A binder for this site on a bacterial DUF2442 domain-containing protein faces a mixed chemical problem. The target's loops are rich in aspartates, which need polar partners if they give up water, while its nearby helices expose hydrophobic side chains alongside further acids.

Target sequence: MHYVTDVKHLSGYRLLVTFEDAVRKVVDLQPHLGGEIFEPLKDLDYFKTVRVNRDIDTIVWDNDADFSPDFLYEIGAAIAEPTATAGGQAR

Starting minibinder, 87 residues: NILKNIVEMFVFKFGGRSLKLLGKLALKIAGDEKKFEEYLKALKKHDSERVAKLLLELLEKAVKINPEGVVRILKKYGANVTVSEIQ

Predicted starting complex, target first:
Amino acid sequence: MHYVTDVKHLSGYRLLVTFEDAVRKVVDLQPHLGGEIFEPLKDLDYFKTVRVNRDIDTIVWDNDADFSPDFLYEIGAAIAEPTATAGGQAR
Amino acid sequence: NILKNIVEMFVFKFGGRSLKLLGKLALKIAGDEKKFEEYLKALKKHDSERVAKLLLELLEKAVKINPEGVVRILKKYGANVTVSEIQ
């Protein structure tokens, strides 16, 4: 089970999501905005308002749209460590 | 059972806020407040298997009362089905 600790908007519908185990994933949500509750997220200004809610340990928007941490972990793409000298640290 | 498959997909994909709202919509049709309270406790504990079981039970009860209402709930969360498919 994965818990989200941080989120940052990258570009378009891509987010940098950090999990409790310090794993970081690039998550592209563009294919996952179907249904009425997710329709407002198609507005990029609204999409960017995403935040982590500490009570549920995942990303959420003000209209109660959210995604489970395990789903974000599954669809996300791992990223390399940001420093070249520390490359190859465990994921 | 198409409804069970949809519920399992929703519980995997959606977080606690979306699932809480989904449960509230199901409660408005099904009327089973005790089961909804158990559902909220399961959400808070991140007990995904129990969340799926309780949500399915609420929606199955709701289907018996107002199947068109259930179709609208499912469509709101991105699942397009007919009344005949969920009975």

All structures and outcomes here are computed, and none has been checked by experiment.

In the starting design, binder residues 12 to 18 run from the end of helix 1, through a short loop, into helix 2, and lie against the target around Asp64 to Phe71. Binder His46 and two helix 5 residues, Lys76 and Tyr77, make additional contacts.

## Candidate 1: K13I

K13I ranks worse than the starting design. At the end of helix 1, isoleucine keeps lysine's backbone hydrogen bond with target Ser68 and its contacts with Phe67 and Phe71, but misses His32. The branched side chain is probably too short.

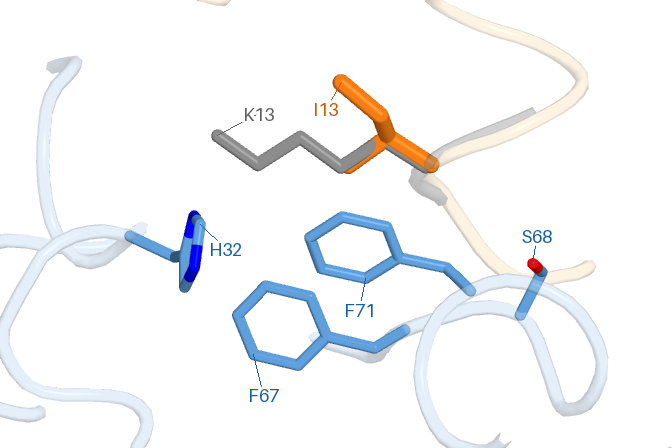
K13I, with the old side chain gray, the new one orange, and target His32, Phe67, Ser68 and Phe71 blue. Dashes in these pictures mark polar contacts in a single prediction; the discussion ignores those that don't recur across predictions.

## Candidate 2: S18H

S18H is predicted to diminish binding greatly. Binder Ser18, early in helix 2, hydrogen-bonds to the backbone of target Asp64 and to both backbone and side chain of Asp66. Histidine retains bonds to Asp66 and reaches Ile37, Phe38 and Ala65, but loses the Asp64 bond, suggesting that a small hydroxyl fits better.

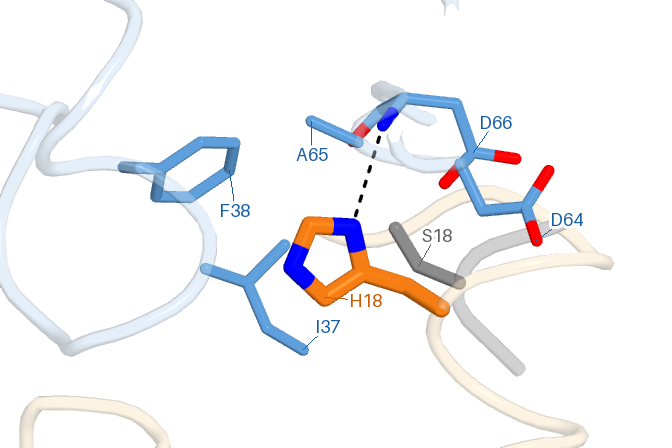
S18H beside target Ile37, Phe38, Asp64 and Asp66.

## Candidate 3: G15T

G15T is far inferior by the score. Gly15, in the binder's loop, hydrogen-bonds through its backbone to target Asp66. With threonine, the model cannot place the binder reliably, so no new contacts can be interpreted.

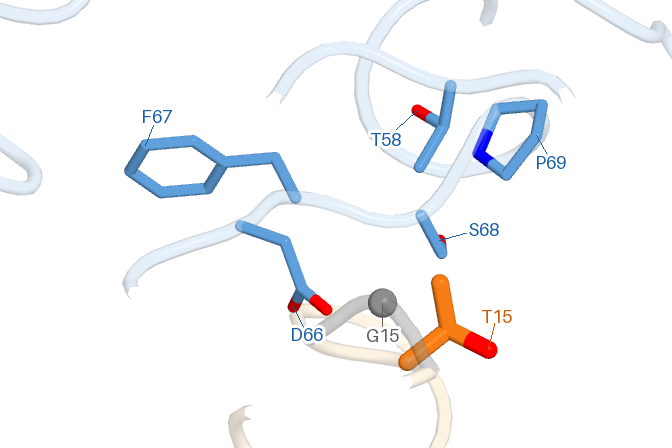
G15T near target Thr58, Asp66 and Ser68.

## Candidate 4: Y77N

Y77N ranks far worse. The tyrosine in helix 5 rests against target Ile37, whereas asparagine only grazes Gly35 and Ile37. Binder Lys76 also loses its salt bridge to target Glu36 and its backbone bond with Ile37. Despite new hydrogen bonds elsewhere, the ring appears necessary to seat this helix.

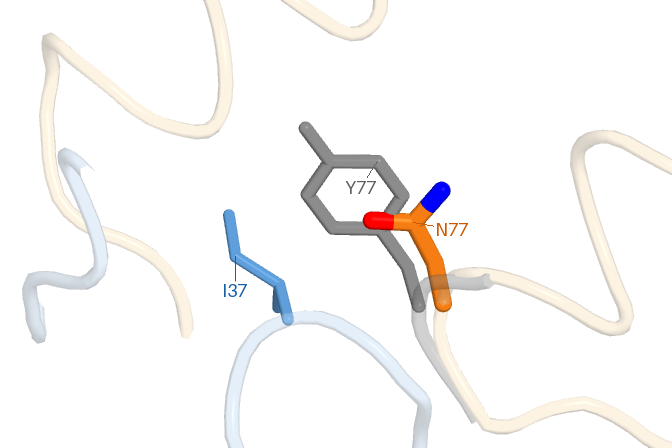
Y77N beside target Ile37.

## Candidate 5: F14N/G15M

F14N/G15M is predicted to destabilize the complex severely. In the binder's loop, Phe14 leans on target Phe38, which asparagine scarcely reaches. Methionine adds contacts with target Thr58, Asp66, Ser68 and Pro69, while binder Ser18 loses its bonds to the Asp64 and Asp66 backbone. Either substitution could contribute.

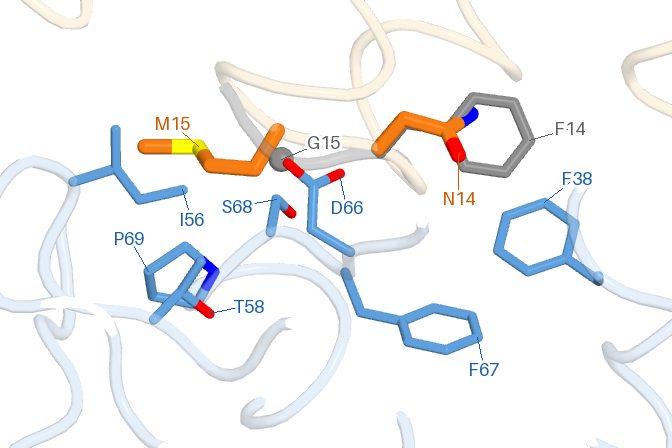
F14N/G15M among target Phe38, Thr58, Asp66 and Pro69.

## Candidate 6: H46K

H46K ranks better and becomes the best design so far. Histidine in this binder loop touches target Met1; lysine instead lies against Tyr3 and forms a salt bridge with Asp57. A flexible, positively charged side chain plausibly suits this acidic patch.

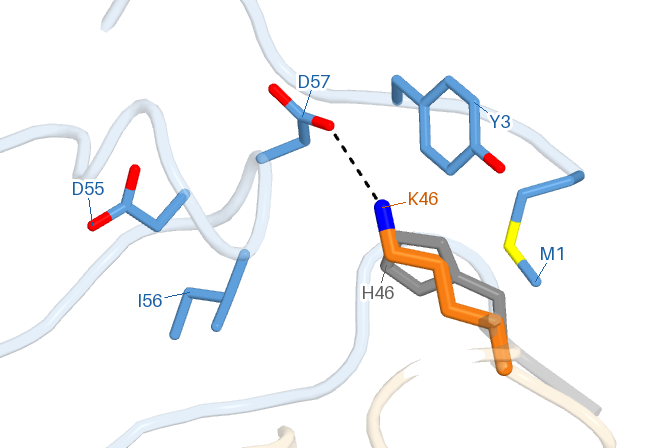
H46K near target Met1, Tyr3 and Asp57.

## Candidate 7: F14H/K46F

F14H/K46F is inferior by the score to the Lys46 design. Histidine still meets target Phe38, and phenylalanine touches Met1, Tyr3 and Ile56 but cannot form the Asp57 salt bridge. Binder Ser18 also loses bonds to the target backbone, and binder Arg17 approaches the like-charged target Arg51. These possible costs cannot be separated.

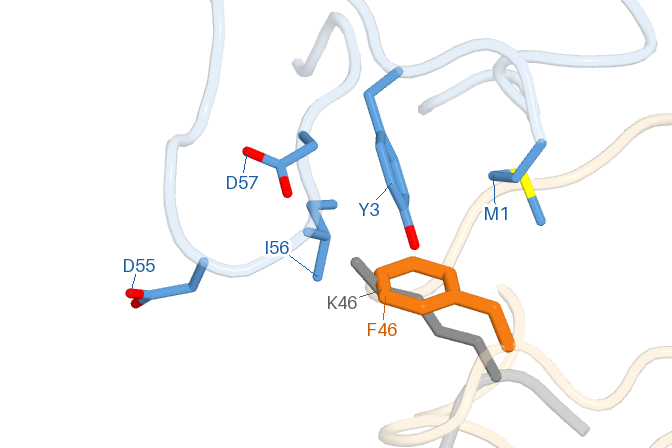
K46F near target Met1, Tyr3, Ile56 and Asp57.

## Candidate 8: G15Y

With G15Y, the design is less likely to bind, by the model. Tyrosine keeps the backbone bond to target Asp66 and adds contacts with Ile56, Thr58, Ser68 and Pro69. However, binder Phe12 leaves target Asp70, and binder Ser18 loses bonds to the Asp64 and Asp66 backbone. The ring seems to displace its neighbours.

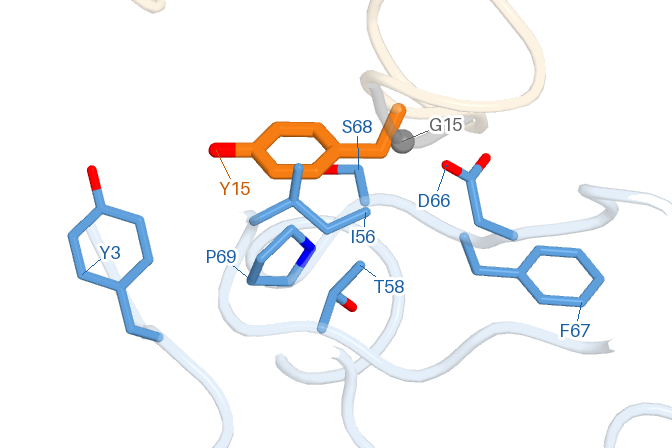
G15Y among target Ile56, Thr58, Ser68 and Pro69.

## Candidate 9: G15M

G15M alone ranks far worse. Methionine touches much the same surface as tyrosine, while binder Ser18 loses a backbone bond with target Asp64 and binder Arg17 leaves target Ile56 and nears Arg51. Again, added bulk apparently disturbs the start of helix 2.

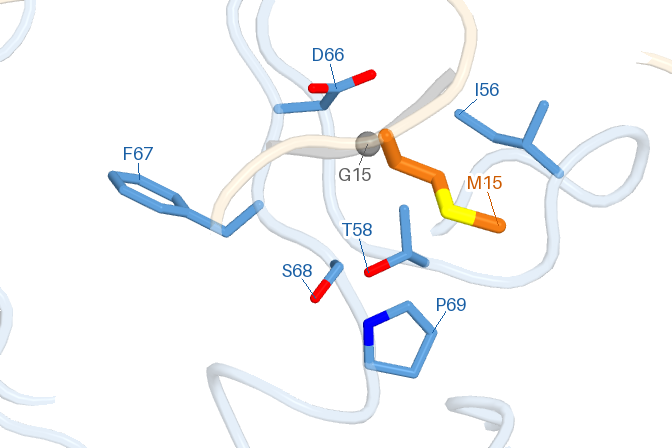
G15M among target Ile56, Thr58, Asp66 and Pro69.

## Candidate 10: G15K

A large loss of binding is predicted for G15K. Lysine might seem a natural partner for target Asp66, which glycine binds through its backbone, yet no dependable arrangement of the complex emerges. Charge apparently cannot make up for losing glycine's small size or flexibility.

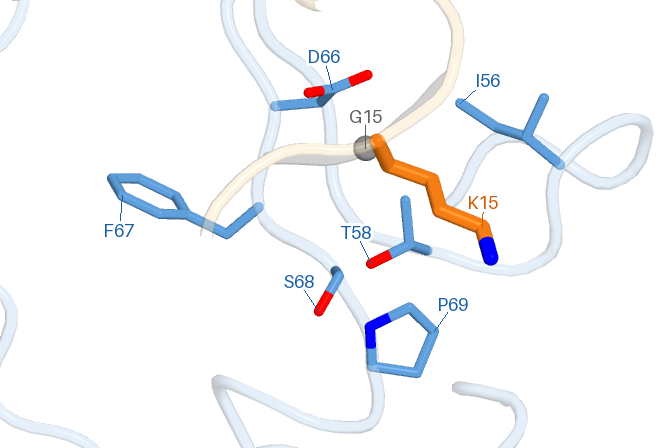
G15K near target Ile56, Asp66 and Ser68.

## Candidate 11: K46R

K46R is superior by the score and is carried forward. Arginine preserves the positive charge, but here it touches only target Met1, without lysine's Tyr3 contact or Asp57 salt bridge. The contacts do not explain the gain.

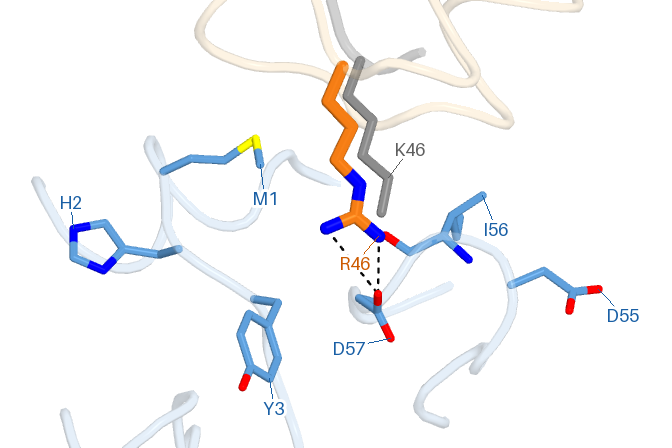
K46R near target Met1, Tyr3 and Asp57.

## Candidate 12: R17S/R46P

R17S/R46P ranks far worse than the Arg46 design. Binder Arg17, in helix 2, lies along target Ile56, Val60 and Asp64 and forms a salt bridge with the last. Serine hydrogen-bonds to the Asp64 backbone but gives up the bridge and the hydrophobic contacts. Proline still touches target Met1. Each substitution removes a positive charge facing an acidic surface, so both may matter.

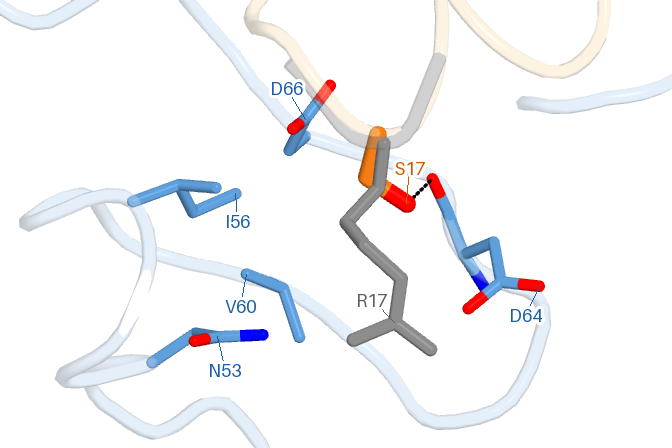
R17S beside target Ile56, Val60, Asp64 and Asp66.

## Candidate 13: G15L/S18K

G15L/S18K makes binding far less likely, by the model. Both small residues that hydrogen-bond to target Asp66 become bulky, and the binder's placement is too uncertain to assign contacts or apportion the loss.

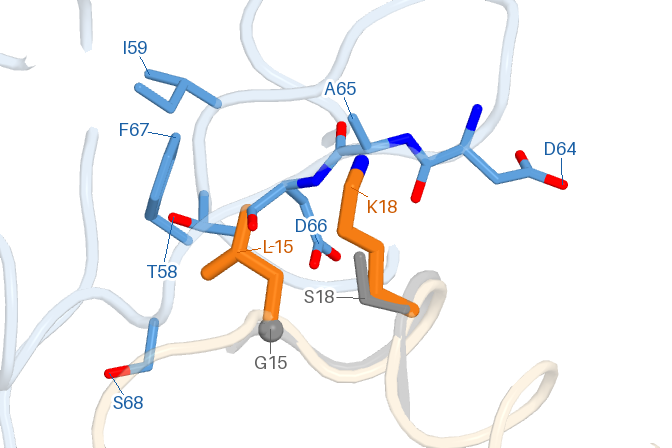
G15L/S18K laid onto the earlier design's pose, near target Thr58, Asp64 and Asp66.

## Candidate 14: G15K

G15K, now made alongside Arg46, is again far inferior by the score. As before, the model settles on no trustworthy complex, so the fate of the backbone bond to target Asp66 is unknown.

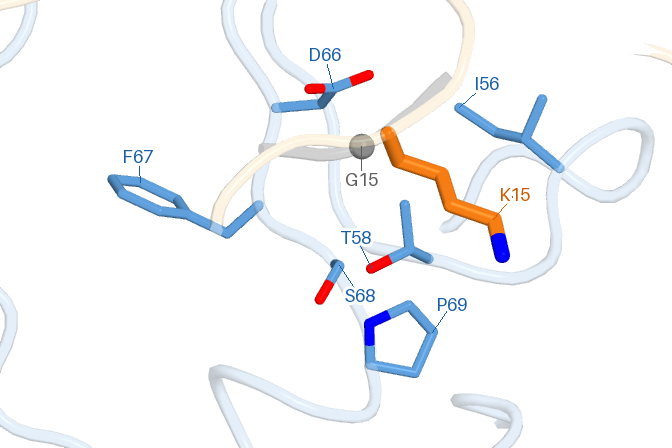
G15K near target Thr58, Asp66 and Pro69.

## Candidate 15: S18F

S18F is predicted to destabilize the complex greatly. Phenylalanine contacts target Ile37, Phe38, Asp64 and Ala65, but of serine's hydrogen bonds only the one from its backbone to Asp66 survives. Hydrophobic contact seems a poor exchange for that polar network.

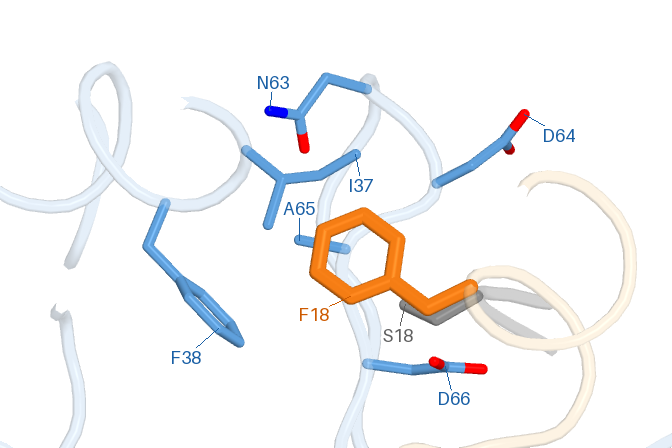
S18F among target Ile37, Phe38, Asp64 and Ala65.

## Candidate 16: G16Q/L25D

G16Q/L25D is predicted to boost binding, and both helix 2 substitutions join the best design so far. Glutamine keeps glycine's backbone bond to target Asp66 and adds contact with Ile56. Position 25 has no steady target contact before or after. Binder Leu21 now reaches target Asp64, while binder Lys76 loses its Glu36 salt bridge. The Ile56 contact may help, but neither substitution is tested alone.

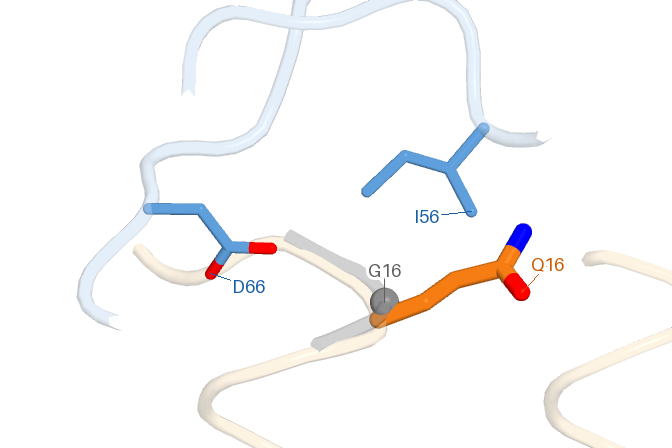
G16Q beside target Ile56 and Asp66.

## Candidate 17: S18K/R46F

S18K/R46F ranks far worse. Lysine reaches target Ile37 and Phe38 but forfeits most of serine's hydrogen bonding. In the best design so far, binder Arg46 touches target Met1 and Tyr3 and forms a salt bridge with Asp57; phenylalanine trades that bridge for contact with Ile56. Both polar losses may contribute.

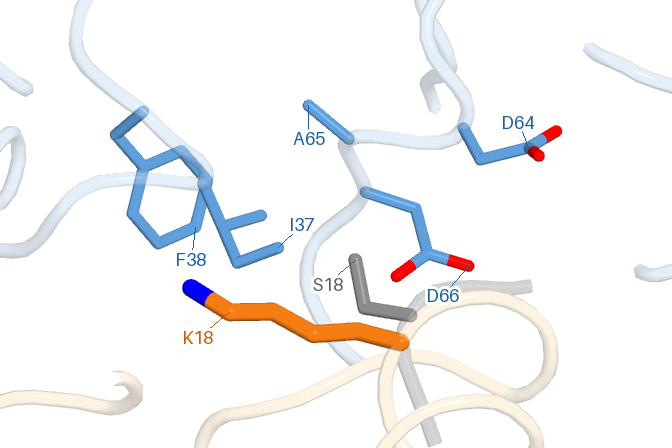
S18K beside target Ile37, Phe38, Asp64 and Asp66.

## Candidate 18: F14Y

F14Y leaves predicted binding about the same and is not kept. Tyrosine preserves the loop's contact with target Phe38 and also touches Phe67, suggesting that the extra hydroxyl is tolerated without clear benefit.

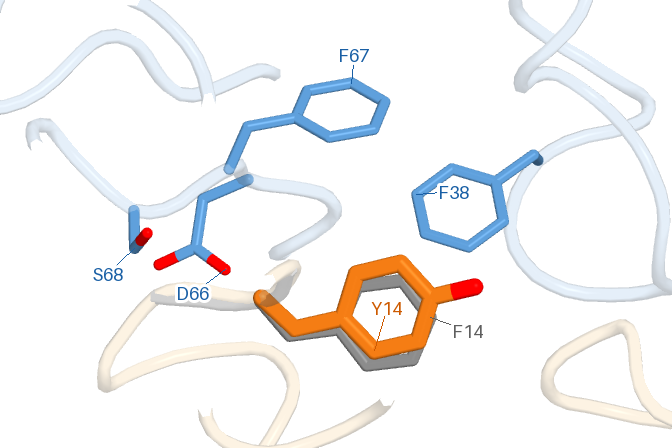
F14Y beside target Phe38 and Phe67.

## What this target wants

The best design overall is candidate 16, which carries G16Q/L25D/H46R relative to the start. It ranks far better than the starting design, and its interface is predicted with confidence.

Final sequence: NILKNIVEMFVFKFGQRSLKLLGKDALKIAGDEKKFEEYLKALKKRDSERVAKLLLELLEKAVKINPEGVVRILKKYGANVTVSEIQ

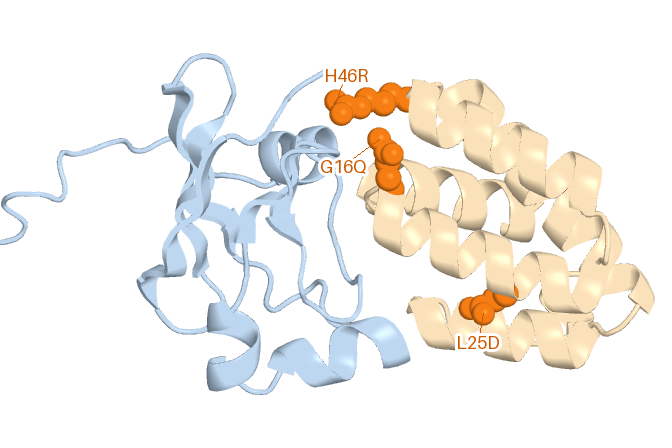
The final complex, with the target pale blue, the binder pale orange, and the side chains of G16Q/L25D/H46R as orange spheres.

The predictions favor a binder whose backbone at positions 15 to 18 hydrogen-bonds to target Asp66. They prefer glycine at 15 and serine at 18, whose hydroxyl also engages the target backbone. Between these, position 16 accepts glutamine against target Ile56, and Arg17 pairs with target Asp64.

Around this polar centre, the favored design covers hydrophobic surface with aromatic or long side chains: binder Phe12 meets target Phe71, binder Lys13 spans target His32, Phe67 and Phe71, phenylalanine or tyrosine at 14 meets target Phe38, and binder Tyr77 covers target Ile37. At position 46, near target Asp57, a positive side chain ranks best, with arginine ahead of lysine.

The predictions argue against shortening Lys13 to isoleucine, replacing Tyr77 with a small polar residue, and above all enlarging Gly15 or Ser18. Larger side chains at those two positions can touch more of the target, yet every one tried ranks worse, probably because it disturbs the hydrogen bonds around target Asp64 and Asp66.